Designing a nanobody against a Citrobacter DUF1883 protein

The site on this DUF1883 domain-containing protein from Citrobacter poses a mixed chemical problem. Its strands and loops present backbone groups that need hydrogen-bond partners, aromatic rings that favor burial, and charges of both signs, and one nanobody surface has to accommodate them all. Every structure and binding effect here is computed, a judgment of a predicted interface rather than a measurement.

Target: MSHIHSREHMDDGNVVTVQCSHQINVLLMDDSNYSSYKRGGRCTYYGGFYERFPANIAVPHSGFWNVVLALPAGHRANIRYSINVI

Starting nanobody: QVQLQESGGGLVQAGGSLRLSCAASGRTSGINAMGWFRQAPGKEREFVAAIILPNGLTYDADSVKGRFAISRDNAKNTVYLQMNSLKPEDTAVYYCAAEYVDPLGGGYEMQQYWGQGTQVTVSS

Predicted starting complex, target first:
Amino acid sequence: MSHIHSREHMDDGNVVTVQCSHQINVLLMDDSNYSSYKRGGRCTYYGGFYERFPANIAVPHSGFWNVVLALPAGHRANIRYSINVI
Amino acid sequence: QVQLQESGGGLVQAGGSLRLSCAASGRTSGINAMGWFRQAPGKEREFVAAIILPNGLTYDADSVKGRFAISRDNAKNTVYLQMNSLKPEDTAVYYCAAEYVDPLGGGYEMQQYWGQGTQVTVSS
Repeated sequence: MSHIHSREHMDDGNVVTVQCSHQINVLLMDDSNYSSYKRGGRCTYYGGFYERFPANIAVPHSGFWNVVLALPAGHRANIRYSINVI
Repeated sequence: QVQLQESGGGLVQAGGSLRLSCAASGRTSGINAMGWFRQAPGKEREFVAAIILPNGLTYDADSVKGRFAISRDNAKNTVYLQMNSLKPEDTAVYYCAAEYVDPLGGGYEMQQYWGQGTQVTVSS
């Protein structure tokens, strides 16, 4: 499955804000859940499927977080996006 | 908890058409999207097409664009792949997949489900 991925450290109280040209899953997950996601296994996340942008996801606690932008079918051609932590 | 059953595969001559079906059963109300992947011998599984069930938005791979079309029934628990202008390179096992999403605490839990696959063979 193909997806857009960015990993960075974030603090409690930060917000991940995403702009995207397509309706898409915008998922925020910790490292262990991202590993499960990549294997196609059961995983937990914050966010979900967004029809309108910006998409805003509150960071649950400090640590490294993975932002995933994924069409449910895993193709990313012609997707324009930005990911910011504020 | 979700079972997927593909049907409609078979042998067809190049230029021909087939229609694949995938019926979902079990706890289907949490299925957020369904799609088709394919795998030829010795190759990695590749995306073919997908549909977002709540809004009907569809996606297809460049290699099949204009030839294949995904659609769904009114109950949103069966999806179809119409395959036209088939080529020998379309020969593969075609797998149905579903993305299941369930609320969990302040977030969500996702799980993928796969069918057993149906063989499509396109002869020259």

Numbering is sequential along each chain, not by an antibody scheme. Mutations are always in the binder, and each variant is built on and compared with the working design, the best so far.

1. In the Ala50Met/Gly106Leu/Tyr108Pro/Met110Asp variant, the predicted interaction is greatly weakened, and no reliable pose emerges. In the starting CDR3, residues 108 and 110 hydrogen-bond backbone to backbone with target Tyr45 and Cys43. Proline lacks an amide hydrogen for such pairing, and aspartate puts charge where methionine lay against target Tyr37 and Tyr45. Either could be responsible.

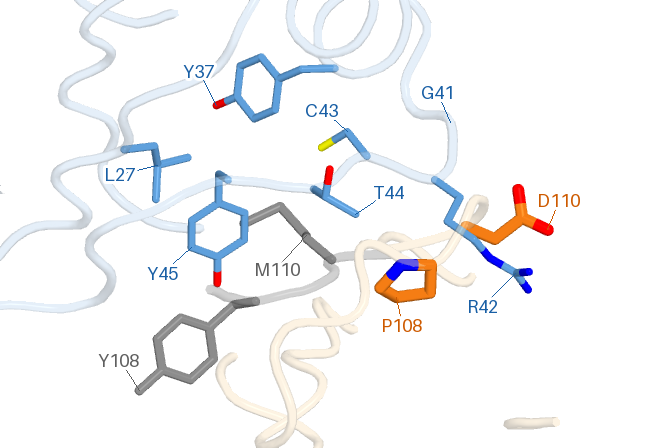
Met110Asp and Tyr108Pro, laid onto the earlier pose near target Tyr37, Cys43 and Tyr45, with old side chains gray, new ones orange and target residues blue. Dashes in these pictures mark polar contacts in a single prediction; only those that persist from model to model count as bonds in the text.

2. The complex bearing Asn55Phe/Glu99Trp is predicted to be much looser, with no dependable placement. Asn55 in CDR2 and Glu99 in CDR3 normally hydrogen-bond to target Gln23 and Asn25. Bulky aromatics are probably poor substitutes opposite these amides.

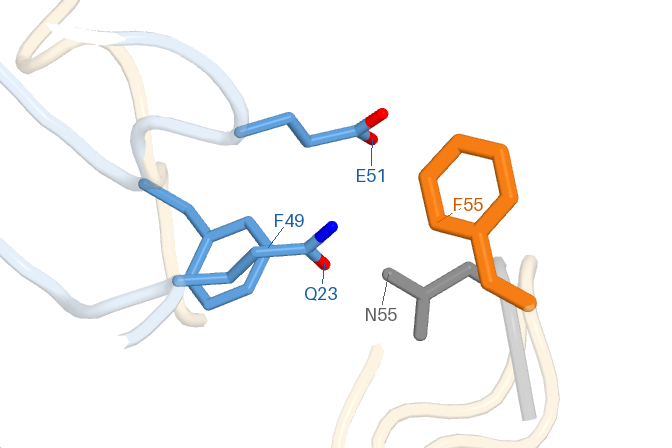
Asn55Phe, laid onto the earlier pose near target Gln23, Phe49 and Glu51.

3. For Pro54Arg/Gly107Arg, the prediction is an improvement. Pro54 had no consistent partner, whereas Arg54 forms a salt bridge with target Glu51. Arg107 lies against target Tyr46, which glycine only grazed, and binder Glu109 gains a salt bridge to target Arg42. Both long side chains plausibly exploit unused surface, and the pair enters the working design.

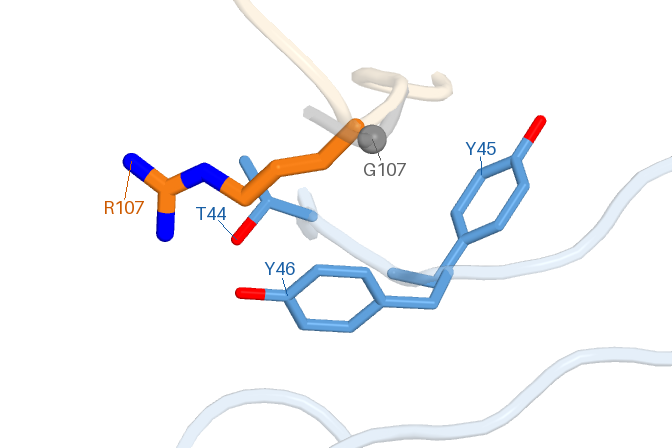
Gly107Arg beside target Thr44, Tyr45 and Tyr46.

4. In our computational screen, Tyr108Leu/Gln111Glu is predicted to strengthen binding. Leucine keeps the backbone bond and packing with target Tyr45, while position 111 exchanges a hydrogen bond to target Arg42 for a salt bridge. Charge pairing is the likelier explanation, though it is not isolated. Binder Tyr59 loses contact with target Pro72, but both mutations carry forward.

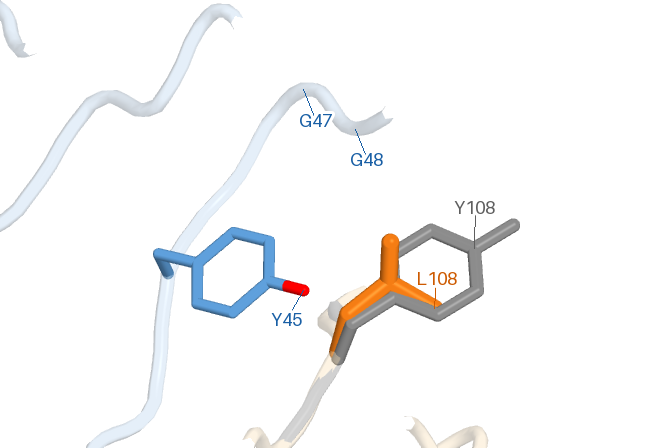
Tyr108Leu beside target Tyr45, Gly47 and Gly48.

5. With Ile52Ala/Tyr59Leu/Leu104Trp/Leu108Gly, the modelled interaction is severely weakened, and the binder finds no convincing position. Ile52 had covered target Phe49 and Pro72, Tyr59 met Leu71 and His75, and Leu108 met Tyr45. Shrinking all of them probably strips away too much packing.

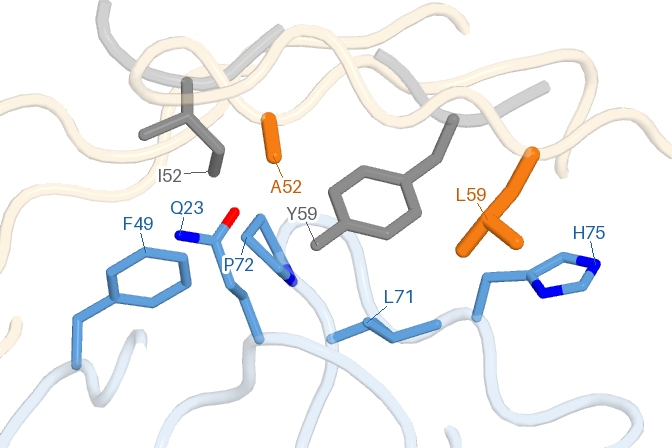
Tyr59Leu and Ile52Ala near target Phe49, Leu71, Pro72 and His75.

6. The Leu57Ile/Tyr59Glu/Gly106Val/Glu109Asp complex is expected to be far looser, and its geometry is uncertain. Glutamate replaces a ring beside hydrophobic target Leu71, and aspartate shortens the side chain lying on target Arg42 and Thr44. Both are plausible liabilities, but neither is tested alone.

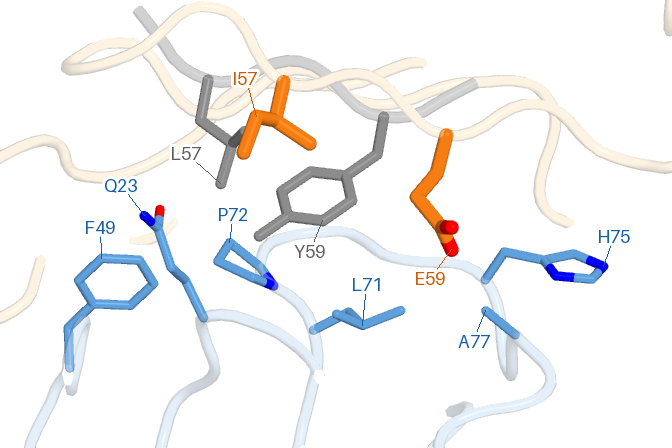
Tyr59Glu and Leu57Ile near target Gln23, Leu71 and His75.

7. Tyr59Val/Leu104Asn/Gly106Ser/Leu108Val comes out as a large predicted setback. Val59 still touches target Leu71 but loses His75 and the hydrogen bond to the Gln23 backbone, and binder Glu109 stops packing against target Arg42. Val108 retains its contacts. New packing, from Ser106 to target Tyr46 and Met110 to target Cys43, apparently cannot compensate.

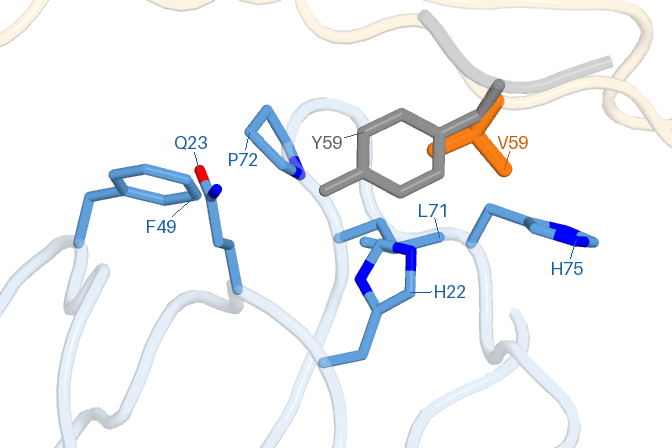
Tyr59Val near target Gln23, Leu71 and His75.

8. Our screen predicts that Leu108Ala/Met110Ile weakens binding sharply. Both residues keep their backbone bonds and still touch target Tyr45, but Ile110 does not reach target Tyr37 as methionine did. This suggests that backbone pairing needs side-chain coverage as well, to which the smaller Ala108 may also contribute less.

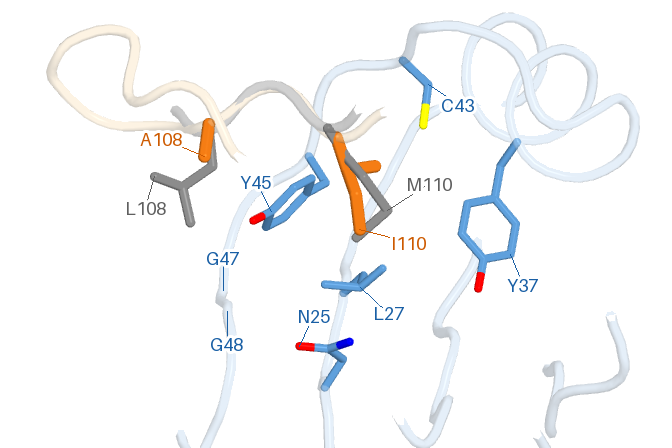
Met110Ile and Leu108Ala near target Tyr37, Cys43 and Tyr45.

9. In the Ala33Asn/Tyr59Phe variant, the computed interaction is weakened. Asn33 in CDR1 touches target Pro72 as alanine did. Phe59 lies on target Leu71 and Pro72, but loses His75 and, lacking a hydroxyl, the Gln23 backbone bond. Binder Glu99 also slips off Pro72. The hydroxyl may matter, although Asn33 could share the blame.

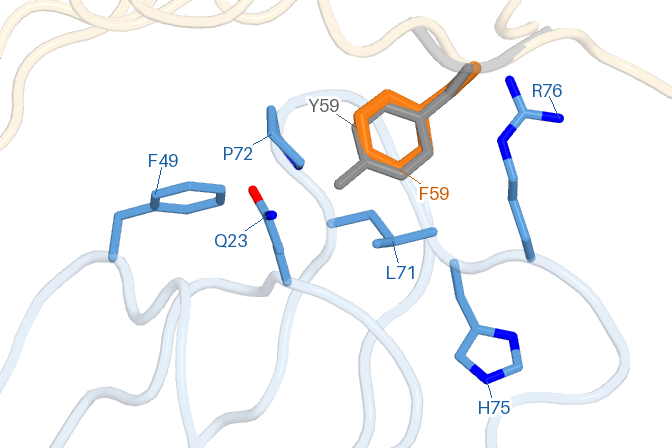
Tyr59Phe near target Gln23, Leu71, Pro72 and His75.

10. The complex with Asn55Asp/Glu99Leu is predicted to be much looser, without a trustworthy pose. Leucine cannot replace the side-chain hydrogen bond from Glu99 to target Asn25. Aspartate keeps asparagine's shape opposite target Gln23, but gives up its donor group and adds charge.

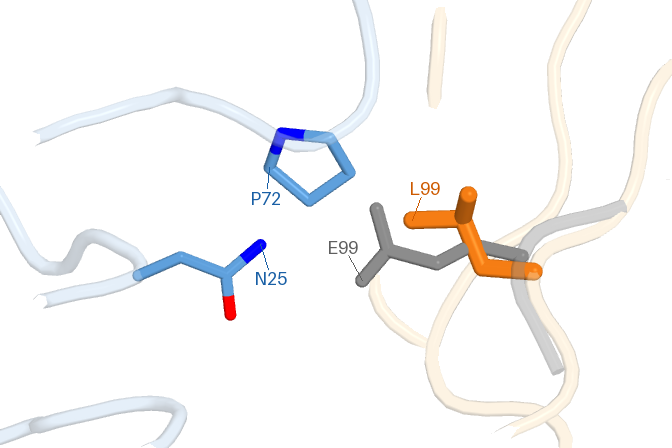
Glu99Leu, laid onto the earlier pose near target Asn25 and Pro72.

11. For Asn55Glu/Met110Trp, the forecast is a major setback, with no well-defined complex. Glutamate lengthens and charges the partner of target Gln23, while a rigid indole may not fit where flexible methionine settles against target Tyr37 and Tyr45.

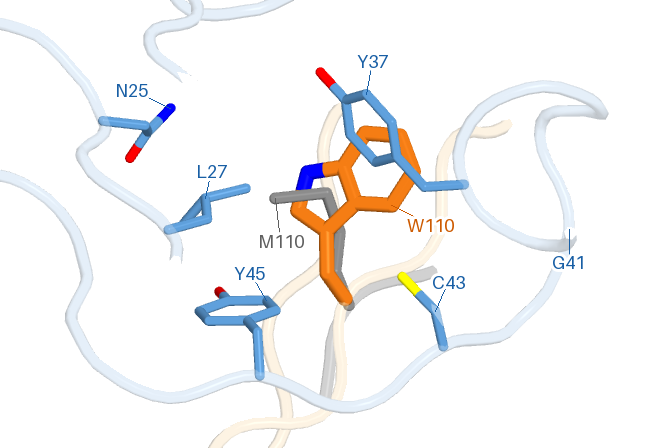
Met110Trp near target Tyr37, Cys43 and Tyr45.

12. Computationally, Leu108Val/Glu109Val weakens binding substantially. Val108 preserves the Tyr45 contacts, but Val109 loses target Thr44 and offers no charge to Arg42, though it and Glu111 both lie against that arginine. Binder Tyr59 and Glu99 also lose their packing with target His75 and Pro72, respectively, hinting at a wider shift.

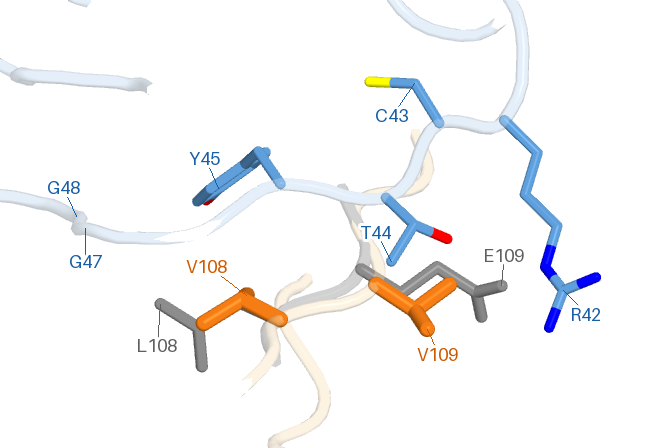
Leu108Val and Glu109Val near target Arg42, Thr44 and Tyr45.

13. In the Leu57Phe/Leu108Ile variant, the predicted interaction is greatly weakened. Phe57 still meets target Gln23, Ile108 still pairs with target Tyr45, and only the contact between binder Tyr59 and target His75 disappears. The contacts do not explain so large a drop.

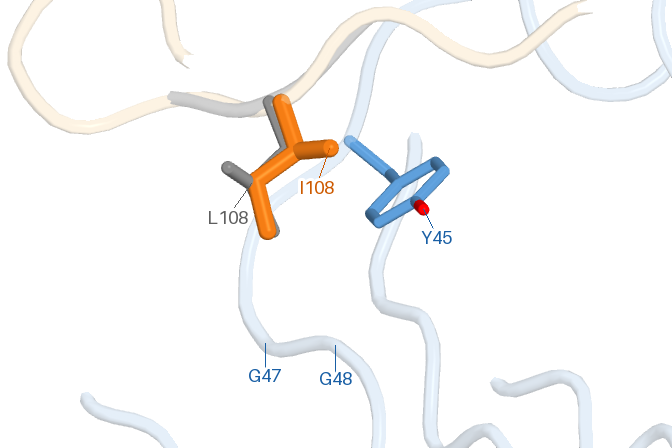
Leu108Ile beside target Tyr45, Gly47 and Gly48.

14. With Ala33Asp/Leu108His, the complex is expected to be far looser, and cannot be placed reliably. Both mutations put polar groups where nonpolar ones rested on target rings, Pro72 and Tyr45. Burying aspartate against proline could be especially costly.

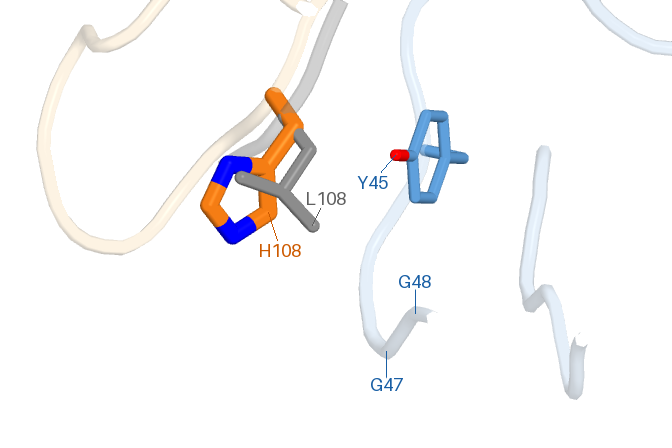
Leu108His beside target Tyr45, Gly47 and Gly48.

15. Ile52Val/Asp102Arg/Leu104Tyr/Gly106Pro is a predicted improvement. Val52 keeps target Phe49 and Pro72, and Tyr104 rests on target Thr44, which leucine only brushed. Binder Arg107 gains a hydrogen bond to Thr44, Phe47 meets target Gly74, and Tyr59 trades His75 for Pro72. Arg102 has no regular partner and Pro106 only skims target Tyr46, though proline may stiffen CDR3. No single mutation can take the credit, and all are kept.

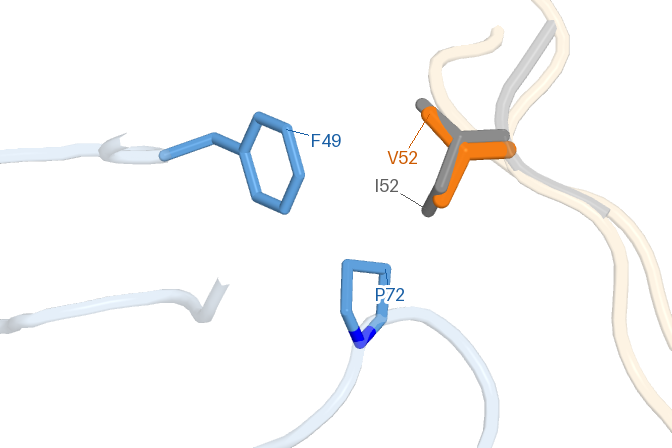
Ile52Val beside target Phe49 and Pro72.

16. Our screen predicts that Gly35Phe/Glu111Asn weakens binding greatly. Phe35 adds packing against target Pro72 and Ala73, but binder Ala50 loses Ala73, Phe47 shifts from Gly74 to Ala73, and Glu99 loses its bond to target Asn25, which suggests crowding. Asn111 still touches target Arg42 but cannot form the salt bridge.

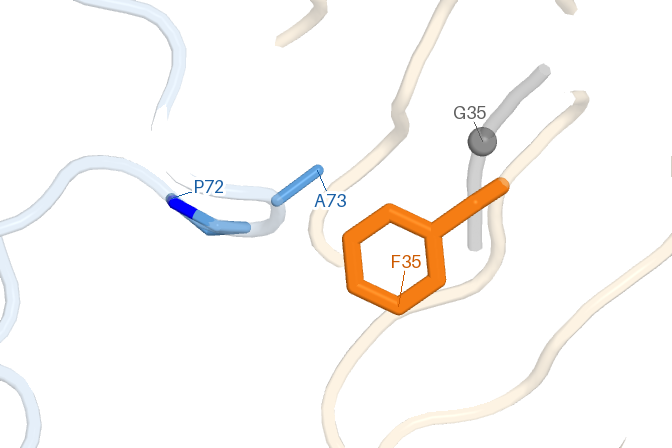
Gly35Phe beside target Pro72 and Ala73.

The best design is variant 15, which combines Pro54Arg/Gly107Arg, Tyr108Leu/Gln111Glu and Ile52Val/Asp102Arg/Leu104Tyr/Gly106Pro. Its interface is modelled with confidence, and its predicted binding is far better than the starting nanobody's.

Final nanobody: QVQLQESGGGLVQAGGSLRLSCAASGRTSGINAMGWFRQAPGKEREFVAAIVLRNGLTYDADSVKGRFAISRDNAKNTVYLQMNSLKPEDTAVYYCAAEYVRPYGPRLEMEQYWGQGTQVTVSS

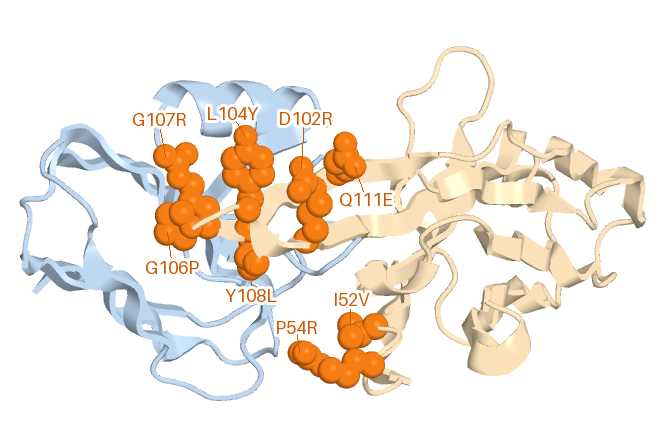
The final complex, with the target pale blue, the binder pale orange and side chains that differ from the start as orange spheres.

The predictions favor a CDR3 that pairs its backbone with the target strand at Cys43 and Tyr45, with leucine at 108 and a long, flexible methionine at 110 covering the nearby tyrosines. Around this core they favor complementary charges, with binder Glu109 and Glu111 facing target Arg42 and binder Arg54 facing target Glu51. Binder Arg107 and Tyr104 extend coverage around target Thr44.

At the target's Leu71 to His75 loop, the preference is for compact binder residues at 33, 35, 50 and 52, flanked by framework Phe37 and Phe47. Binder Tyr59 supplies both a ring and a hydrogen bond, finally to the backbone of target Pro72, while Asn55 and Glu99 satisfy target Gln23 and Asn25.

The changes to avoid appear to be losing those polar partners, removing the acids near Arg42, crowding the loop, and putting charge on nonpolar contacts. Even conservative replacements of Leu108 occur only in variants predicted to bind much worse. Since every variant changes several residues, these preferences remain inferences about individual positions.